Nanobody variants against a bacterial UPF0313 domain-containing protein

The target was a bacterial UPF0313 domain-containing protein: MFLPTTPEEFKKLGWDRADVLLVSGDSYIDSPFIGTAVIGRALTQAGFRVGIIAQPDVTSSADIGRLGEPRLFWGVTGGSIDSMVANYTASRKKRHSDDYTPGGVNDRRPDRAVIVYANLIRRYFKDTAPIVLGGIEASLRRVTHYDYWSDRLRRPILFDAKANYLLYGCLLYTSDGADERVGGSFGRCVLCS

The starting nanobody, numbered sequentially, was: QVQLVESGGGLVQAGGSLRLSCAASRYISDYFLSAWFRRAPGKEREFVAAILSVDDRTYYADSVKGRFTISRDHAKNTVSLQMNSLRPEDTAVYYCAIFSLSSSGGGFALKSYWGQGTRVTVSA

Folding the sequences together gives this model.
Amino acid sequence: MFLPTTPEEFKKLGWDRADVLLVSGDSYIDSPFIGTAVIGRALTQAGFRVGIIAQPDVTSSADIGRLGEPRLFWGVTGGSIDSMVANYTASRKKRHSDDYTPGGVNDRRPDRAVIVYANLIRRYFKDTAPIVLGGIEASLRRVTHYDYWSDRLRRPILFDAKANYLLYGCLLYTSDGADERVGGSFGRCVLCS
Amino acid sequence: QVQLVESGGGLVQAGGSLRLSCAASRYISDYFLSAWFRRAPGKEREFVAAILSVDDRTYYADSVKGRFTISRDHAKNTVSLQMNSLRPEDTAVYYCAIFSLSSSGGGFALKSYWGQGTRVTVSA
């Protein structure tokens, strides 16, 4: 069963709001190979109300805001592949194709999708539910890192995205650490044993 | 594995209070969130309340907001649900659950652990 992606589907379900909204750089396909479908079904099976916002239009607020705010958290990912790798070749030329976009044309995924989506959420919803980052794009940038695309060091993506949590395997990083001016974030294992 | 044991359920008159407790075999703060769900007769399981492990932020279903309070006791390694101003529609089996949320491949992975449930009956 497909998770709701539209306000009309929320109305049919009798939902005024979801518990969790998942925002992804990939299109939404109910497949074991699409991470948002897998996690969304697991959360629904547990009893949470879950909505999906796939490849939202980032040029306006209407698309990312179409389902309102979740009660518990936003999950934000760039998708199955890093957005810069999906969008560019090693020689920094824009790729024409994207296997995770309808029709295969590379016209939906923004550059730096995790940062863009998280910032868009914060722009439209003051004091919203926590934003939790995940997936390969966030994981690769969990600490201070060299960014090939801008040829410079960048701080952990948690700070650039102004998100609350970043998940890396069983480690949880938070934005409310001691000093954001330091080039790192604090992680602790919440899932390992 | 984590083991979850609920307690505190029972029969109470409308307007009364109950406190549910959930004891875990590992620190509850070692998981992304702890939550209470309930299942009323003939209904699907529904979310009641959650508490995030890292900073104890809390969230409630609209039907219980202002009446129920979820909290943690780190010394006792428990999560509790204080239920005040109980109504007959709160009658249900209440389940404690903990969730780990991790990053994998193209997104997130979820693992959940559940208690057996404790029955709450609110008489008119």

All structures and outcomes were computed rather than measured, with each effect judged by comparing predicted interfaces.

Step 1 combined A50D, F99W and L110W. Binder A50 had grazed target L72, while F99 lay against target A46 and F48, and L110 against the target's helical I39, A42 and L43. The variant was a far poorer predicted binder. No reliable pose emerged, perhaps because this hydrophobic surface could not accommodate the added bulk or charge.

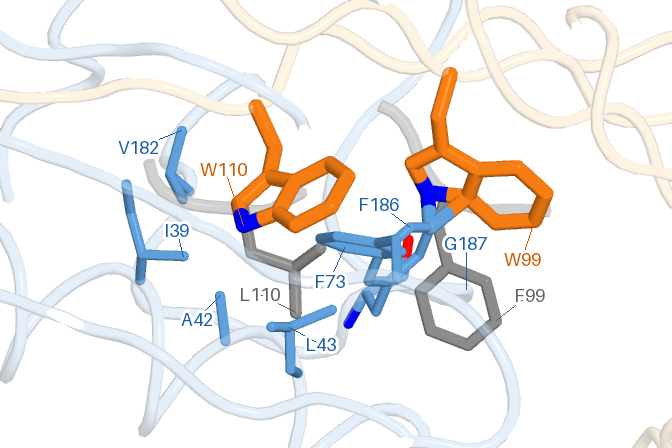
L110W and F99W near target I39, A42, L43 and F73, with old side chains gray, new ones orange and target residues blue. These views use one predicted model apiece and draw its polar contacts as dashes; the text goes by what most predictions agree on, which may be fewer bonds.

Step 2 applied F32R and F99Y to the starting design, where F32 touched target F73 and V132, and F99 target A46 and F48. The pair was expected to hurt. Y99 kept both partners but R32 found no steady one, suggesting that lost hydrophobic packing on the target's strands was the cost.

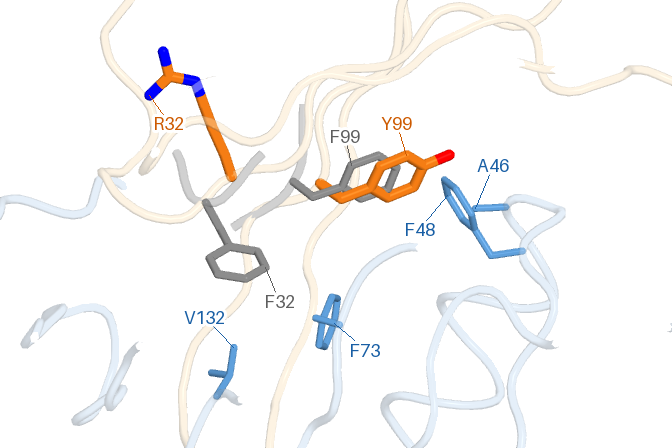
F99Y and F32R with target A46, F48, F73 and V132.

Step 3 made R57Q, G107L and F108P. R57 had brushed target P130, G107 had shared a backbone hydrogen bond with target G135, and F108 had nestled among target I39, G75, V76, V132, L133, G134 and L167. The set was predicted to be tolerated, without gain. Q57 stayed near target P130, L107 met target F33, and P108 touched target G35 and I39. This new nonpolar packing may have offset the lost ring.

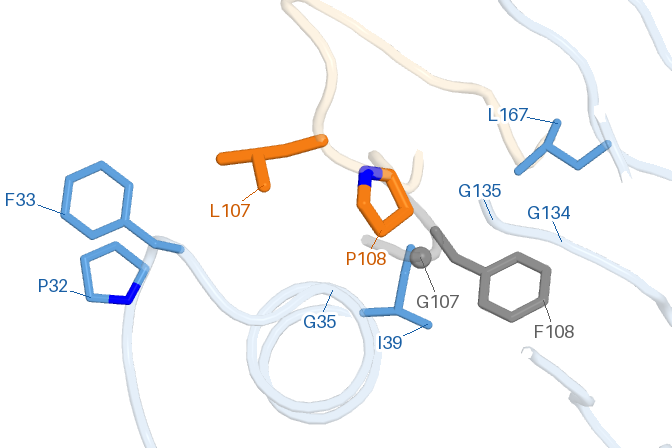
F108P and G107L with target F33, G35, I39 and G135.

Step 4 tried G107N alone, at the glycine bonded to target G135. Predicted binding was essentially unchanged. N107 hydrogen-bonded to the backbone of target G35 instead, possibly compensating for contacts lost by binder G106 and F108.

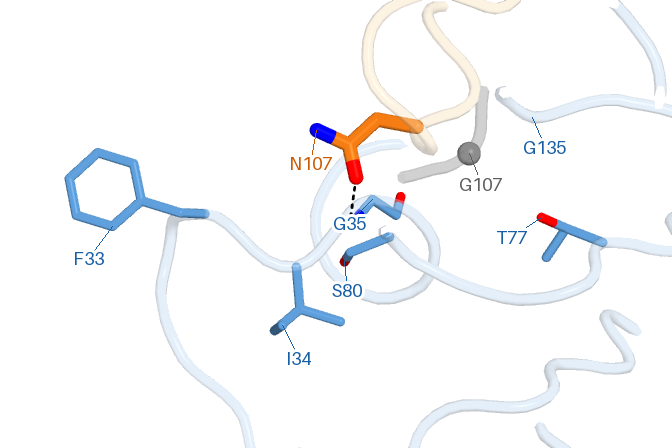
G107N with target G35, T77 and G135.

Step 5 introduced V54W in CDR2, where valine touched target Y165, L172 and T174. It was expected neither to help nor to hurt. Tryptophan traded target T174 for V132, apparently an even exchange.

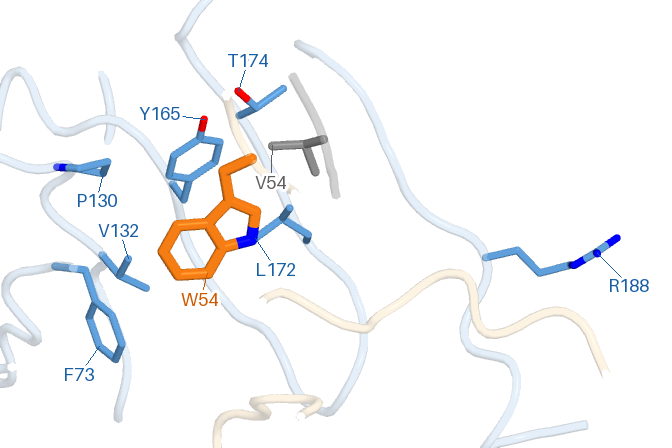
V54W with target V132, Y165, L172 and T174.

Step 6 tested Y31F in CDR1, where tyrosine skimmed target V190 and L191. The variant was expected to be a stronger binder and became the current lead. F31 merely grazed target V190, so the contacts did not explain the benefit of removing the hydroxyl.

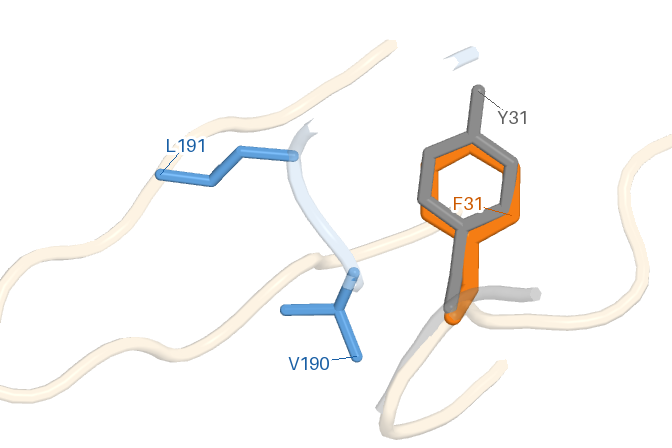
Y31F with target V190 and L191.

Step 7 paired D55Q with S100D. In the current lead, D55 lightly touched target Y165 and S100 had no consistent partner. The pair was predicted to be neutral. Q55 brushed target Y165 and S175, and D100 target V190, probably too lightly to matter.

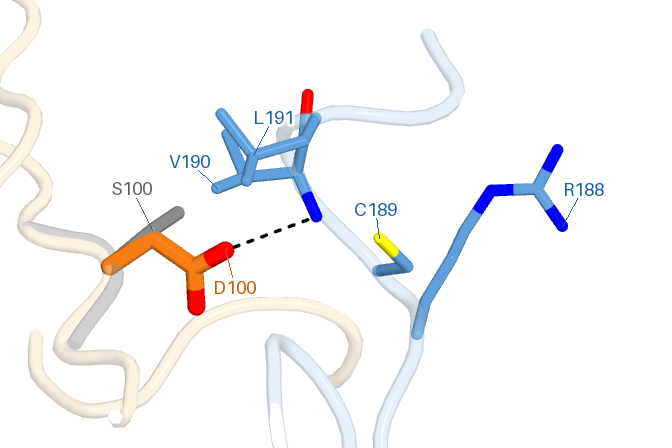
S100D with target R188, V190 and L191.

Step 8 combined S29D, F99L and S100V. Neither serine had a steady contact, while F99 rested on target A46 and F48. The mutations were predicted to stabilize the complex, and all were carried forward. L99 kept both partners, D29 grazed target F186, and V100 made no lasting contact. The pose shifted, with binder F31 replacing F32 against target F73 and V132 and also reaching target Y165. That reseating may have supplied the gain, though no single mutation could be credited.

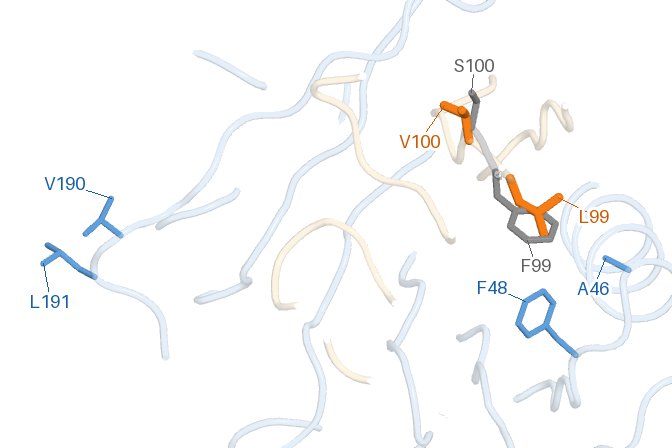
F99L and S100V with target A46, F48, V190 and L191.

Step 9 made D30G, at an aspartate that skimmed target S185 and F186. This gave a better predicted binder, which became the current lead. G30 only brushed target G184 and F186, so the benefit may have come from removing a charge or freeing the backbone beside binder F31.

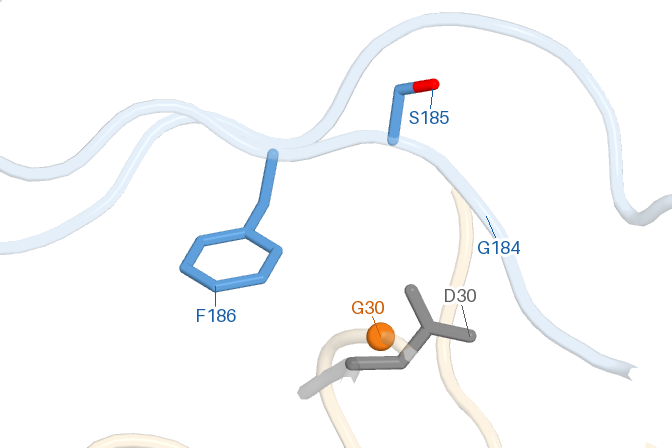
D30G with target G184, S185 and F186.

Step 10 brought together D55K, S102T and F108Y. D55 had grazed target Y165, S102 had grazed target L167, G169 and L171, and F108 had occupied the pocket around target I39, V132 and L167. The set was predicted to be severely damaging. K55 had no steady partner, T102 met target G169 and C170, and Y108 hydrogen-bonded to the backbone of target V76, V132 and G134. Binder G106 and G107 lost their hydrogen bonds, however. Accommodating the hydroxyl may have disturbed CDR3, although its effect was not isolated.

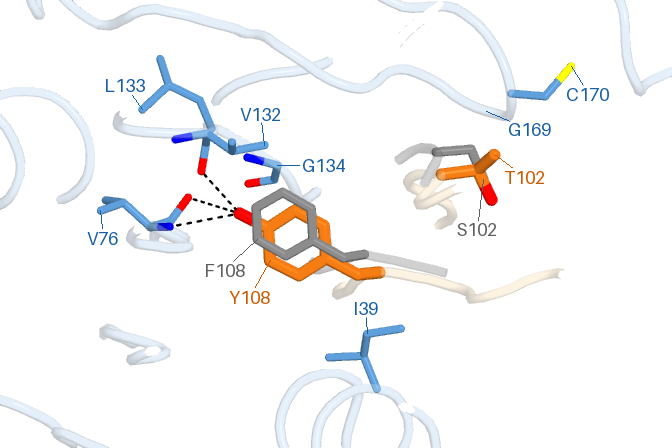
F108Y and S102T with target V76, V132, G134, G169 and C170.

Step 11 tested the reversion V100S, at a valine that by then touched target L171. Expected binding hardly moved, and valine stayed. S100 met target L191 instead, and the result suggested that S100V had contributed little in step 8.

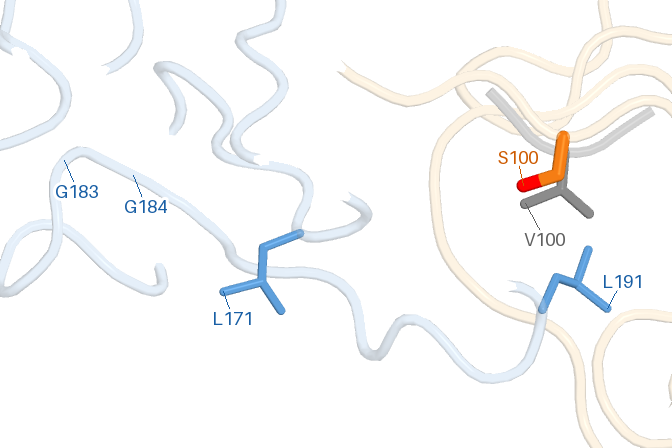
V100S with target L171 and L191.

Step 12 introduced S102F, where serine lay loosely beside target L167, G169 and L171. The mutation was predicted to be tolerated but brought no advantage. F102 packed against target C170 and L171, implying room for a ring but little need for one.

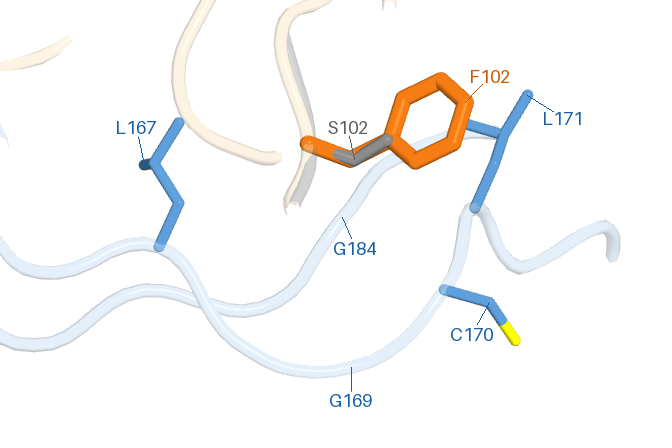
S102F with target L167, G169, C170 and L171.

Step 13 combined G30Y, V54M and S103V. G30 had brushed target G184 and F186, and V54 had touched target Y165 and F186. S103 had hydrogen-bonded to target S139 and the backbone of target G135 and L167. The variant was expected to be a much weaker binder. Y30 lay along target G187 to V190, and M54 against target Y165 and L172. V103 gained a backbone bond to target G169 but lost the serine's bonds. Leaving those polar groups unpartnered was a plausible cause, though the other mutations could have contributed.

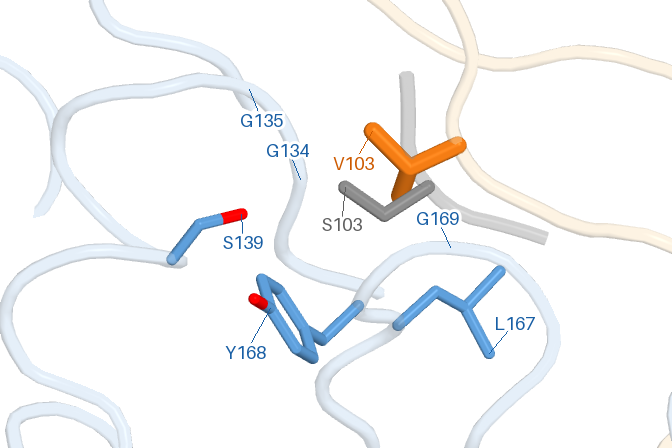
S103V with target G135, S139, L167 and G169.

Step 14 made F31L, replacing a ring seated on target V132, Y165 and L167. Predicted binding stayed about level. L31 retained target V132 and L167, so a smaller hydrophobic side chain seemed sufficient.

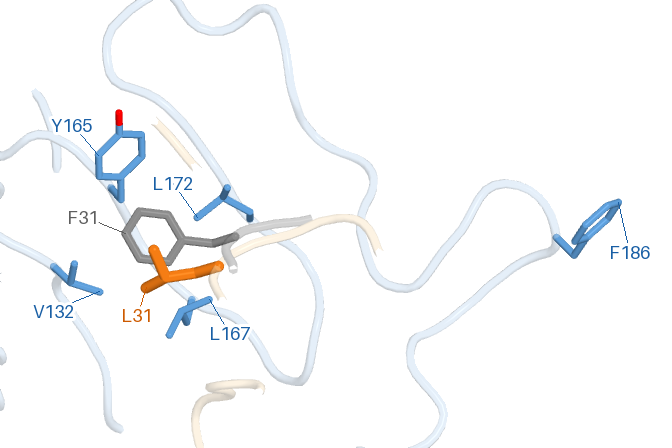
F31L with target V132, Y165 and L167.

Step 15 tried Y27N, F31M and A109I. Y27 had skimmed target E180 to V182, F31 had covered target V132, Y165 and L167, and A109 had grazed target I39. Together they were predicted to destabilize the complex greatly. N27 and M31 held no steady contacts, while I109 still grazed target I39. Binder F32 returned to target F73 and V132, and binder G106 and G107 lost hydrogen bonds, suggesting that the combination unsettled both loops.

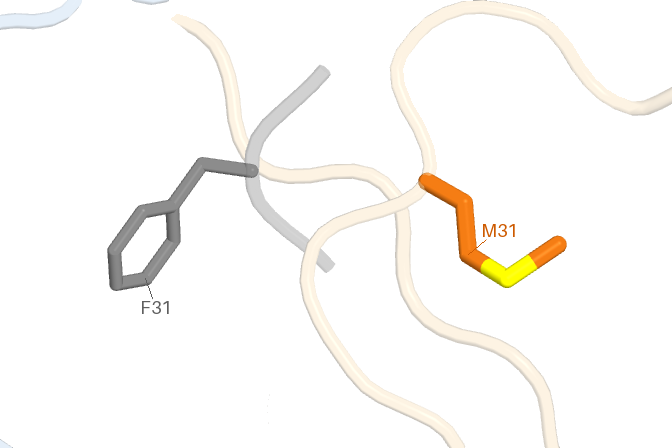
F31M, with the old binder overlaid on the new pose and no target residue near enough to draw.

Step 16 combined F31Y, F108Q and Y113M. F31 had rested on target V132, Y165 and L167, F108 in its hydrophobic pocket, and Y113 on target V182. They were expected to hurt badly, and the binder could not be placed reliably. A polar amide in the pocket was one likely reason, and undoing Y31F may have added to it.

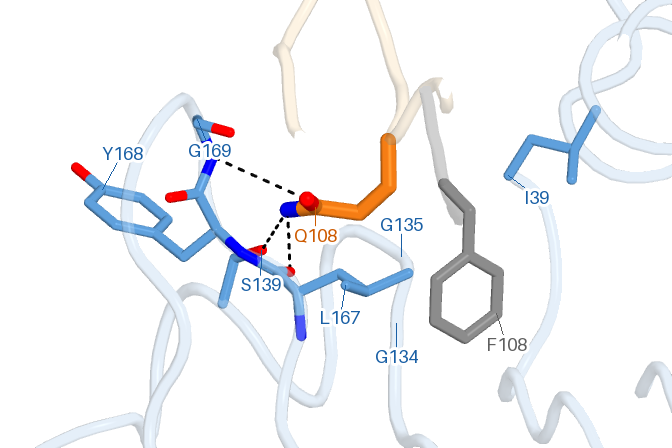
F108Q with target I39, G134, G135 and L167.

Step 17 paired R26L with A50T. R26 had brushed target Y173, and A50 lacked a steady contact. The pair was predicted to be advantageous and was kept. L26 only grazed target V190, whereas T50 packed against target F48 and L72. Binder V54 and R57 also gained hydrogen bonds to target Y165 and R71, respectively. Threonine may have filled a small gap, but neither mutation was tested alone.

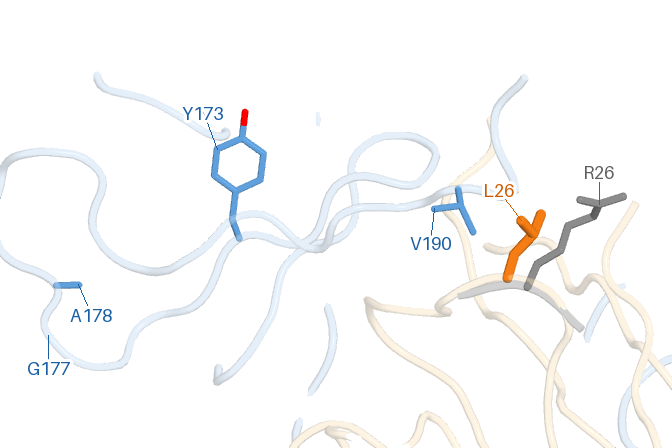
R26L with target Y173 and V190.

The best design of the series carried R26L, S29D, D30G, Y31F, A50T, F99L and S100V. It had a confidently modelled interface and was a far better predicted binder than the start: QVQLVESGGGLVQAGGSLRLSCAASLYIDGFFLSAWFRRAPGKEREFVATILSVDDRTYYADSVKGRFTISRDHAKNTVSLQMNSLRPEDTAVYYCAILVLSSSGGGFALKSYWGQGTRVTVSA

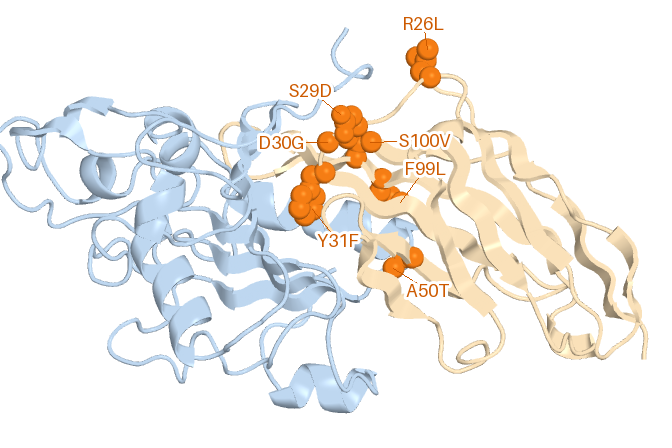
The final complex, with the target pale blue, the binder pale orange and side chains that differ from the start as orange spheres.

Overall, the predictions favored hydrophobic coverage of the target's strands around V132 and L167, with phenylalanine or leucine at binder position 31, supported by L101 and F108. Binder L110 covered the target helix bearing I39, while binder L33, F37, F47, T50 and L99 gathered around target F48. They also favored a small hydrogen-bonding serine at binder position 103, facing the backbone of target G135 and L167. Binder positions 54, 100, 102 and 107 accepted quite different side chains without gain.

The changes to avoid, all seen only in combinations, were charge at binder positions 32 and 50, tryptophan at 99 and 110, methionine at 31, loss of the hydroxyl at 103, and polar groups at 108, where nonpolar proline had been tolerated.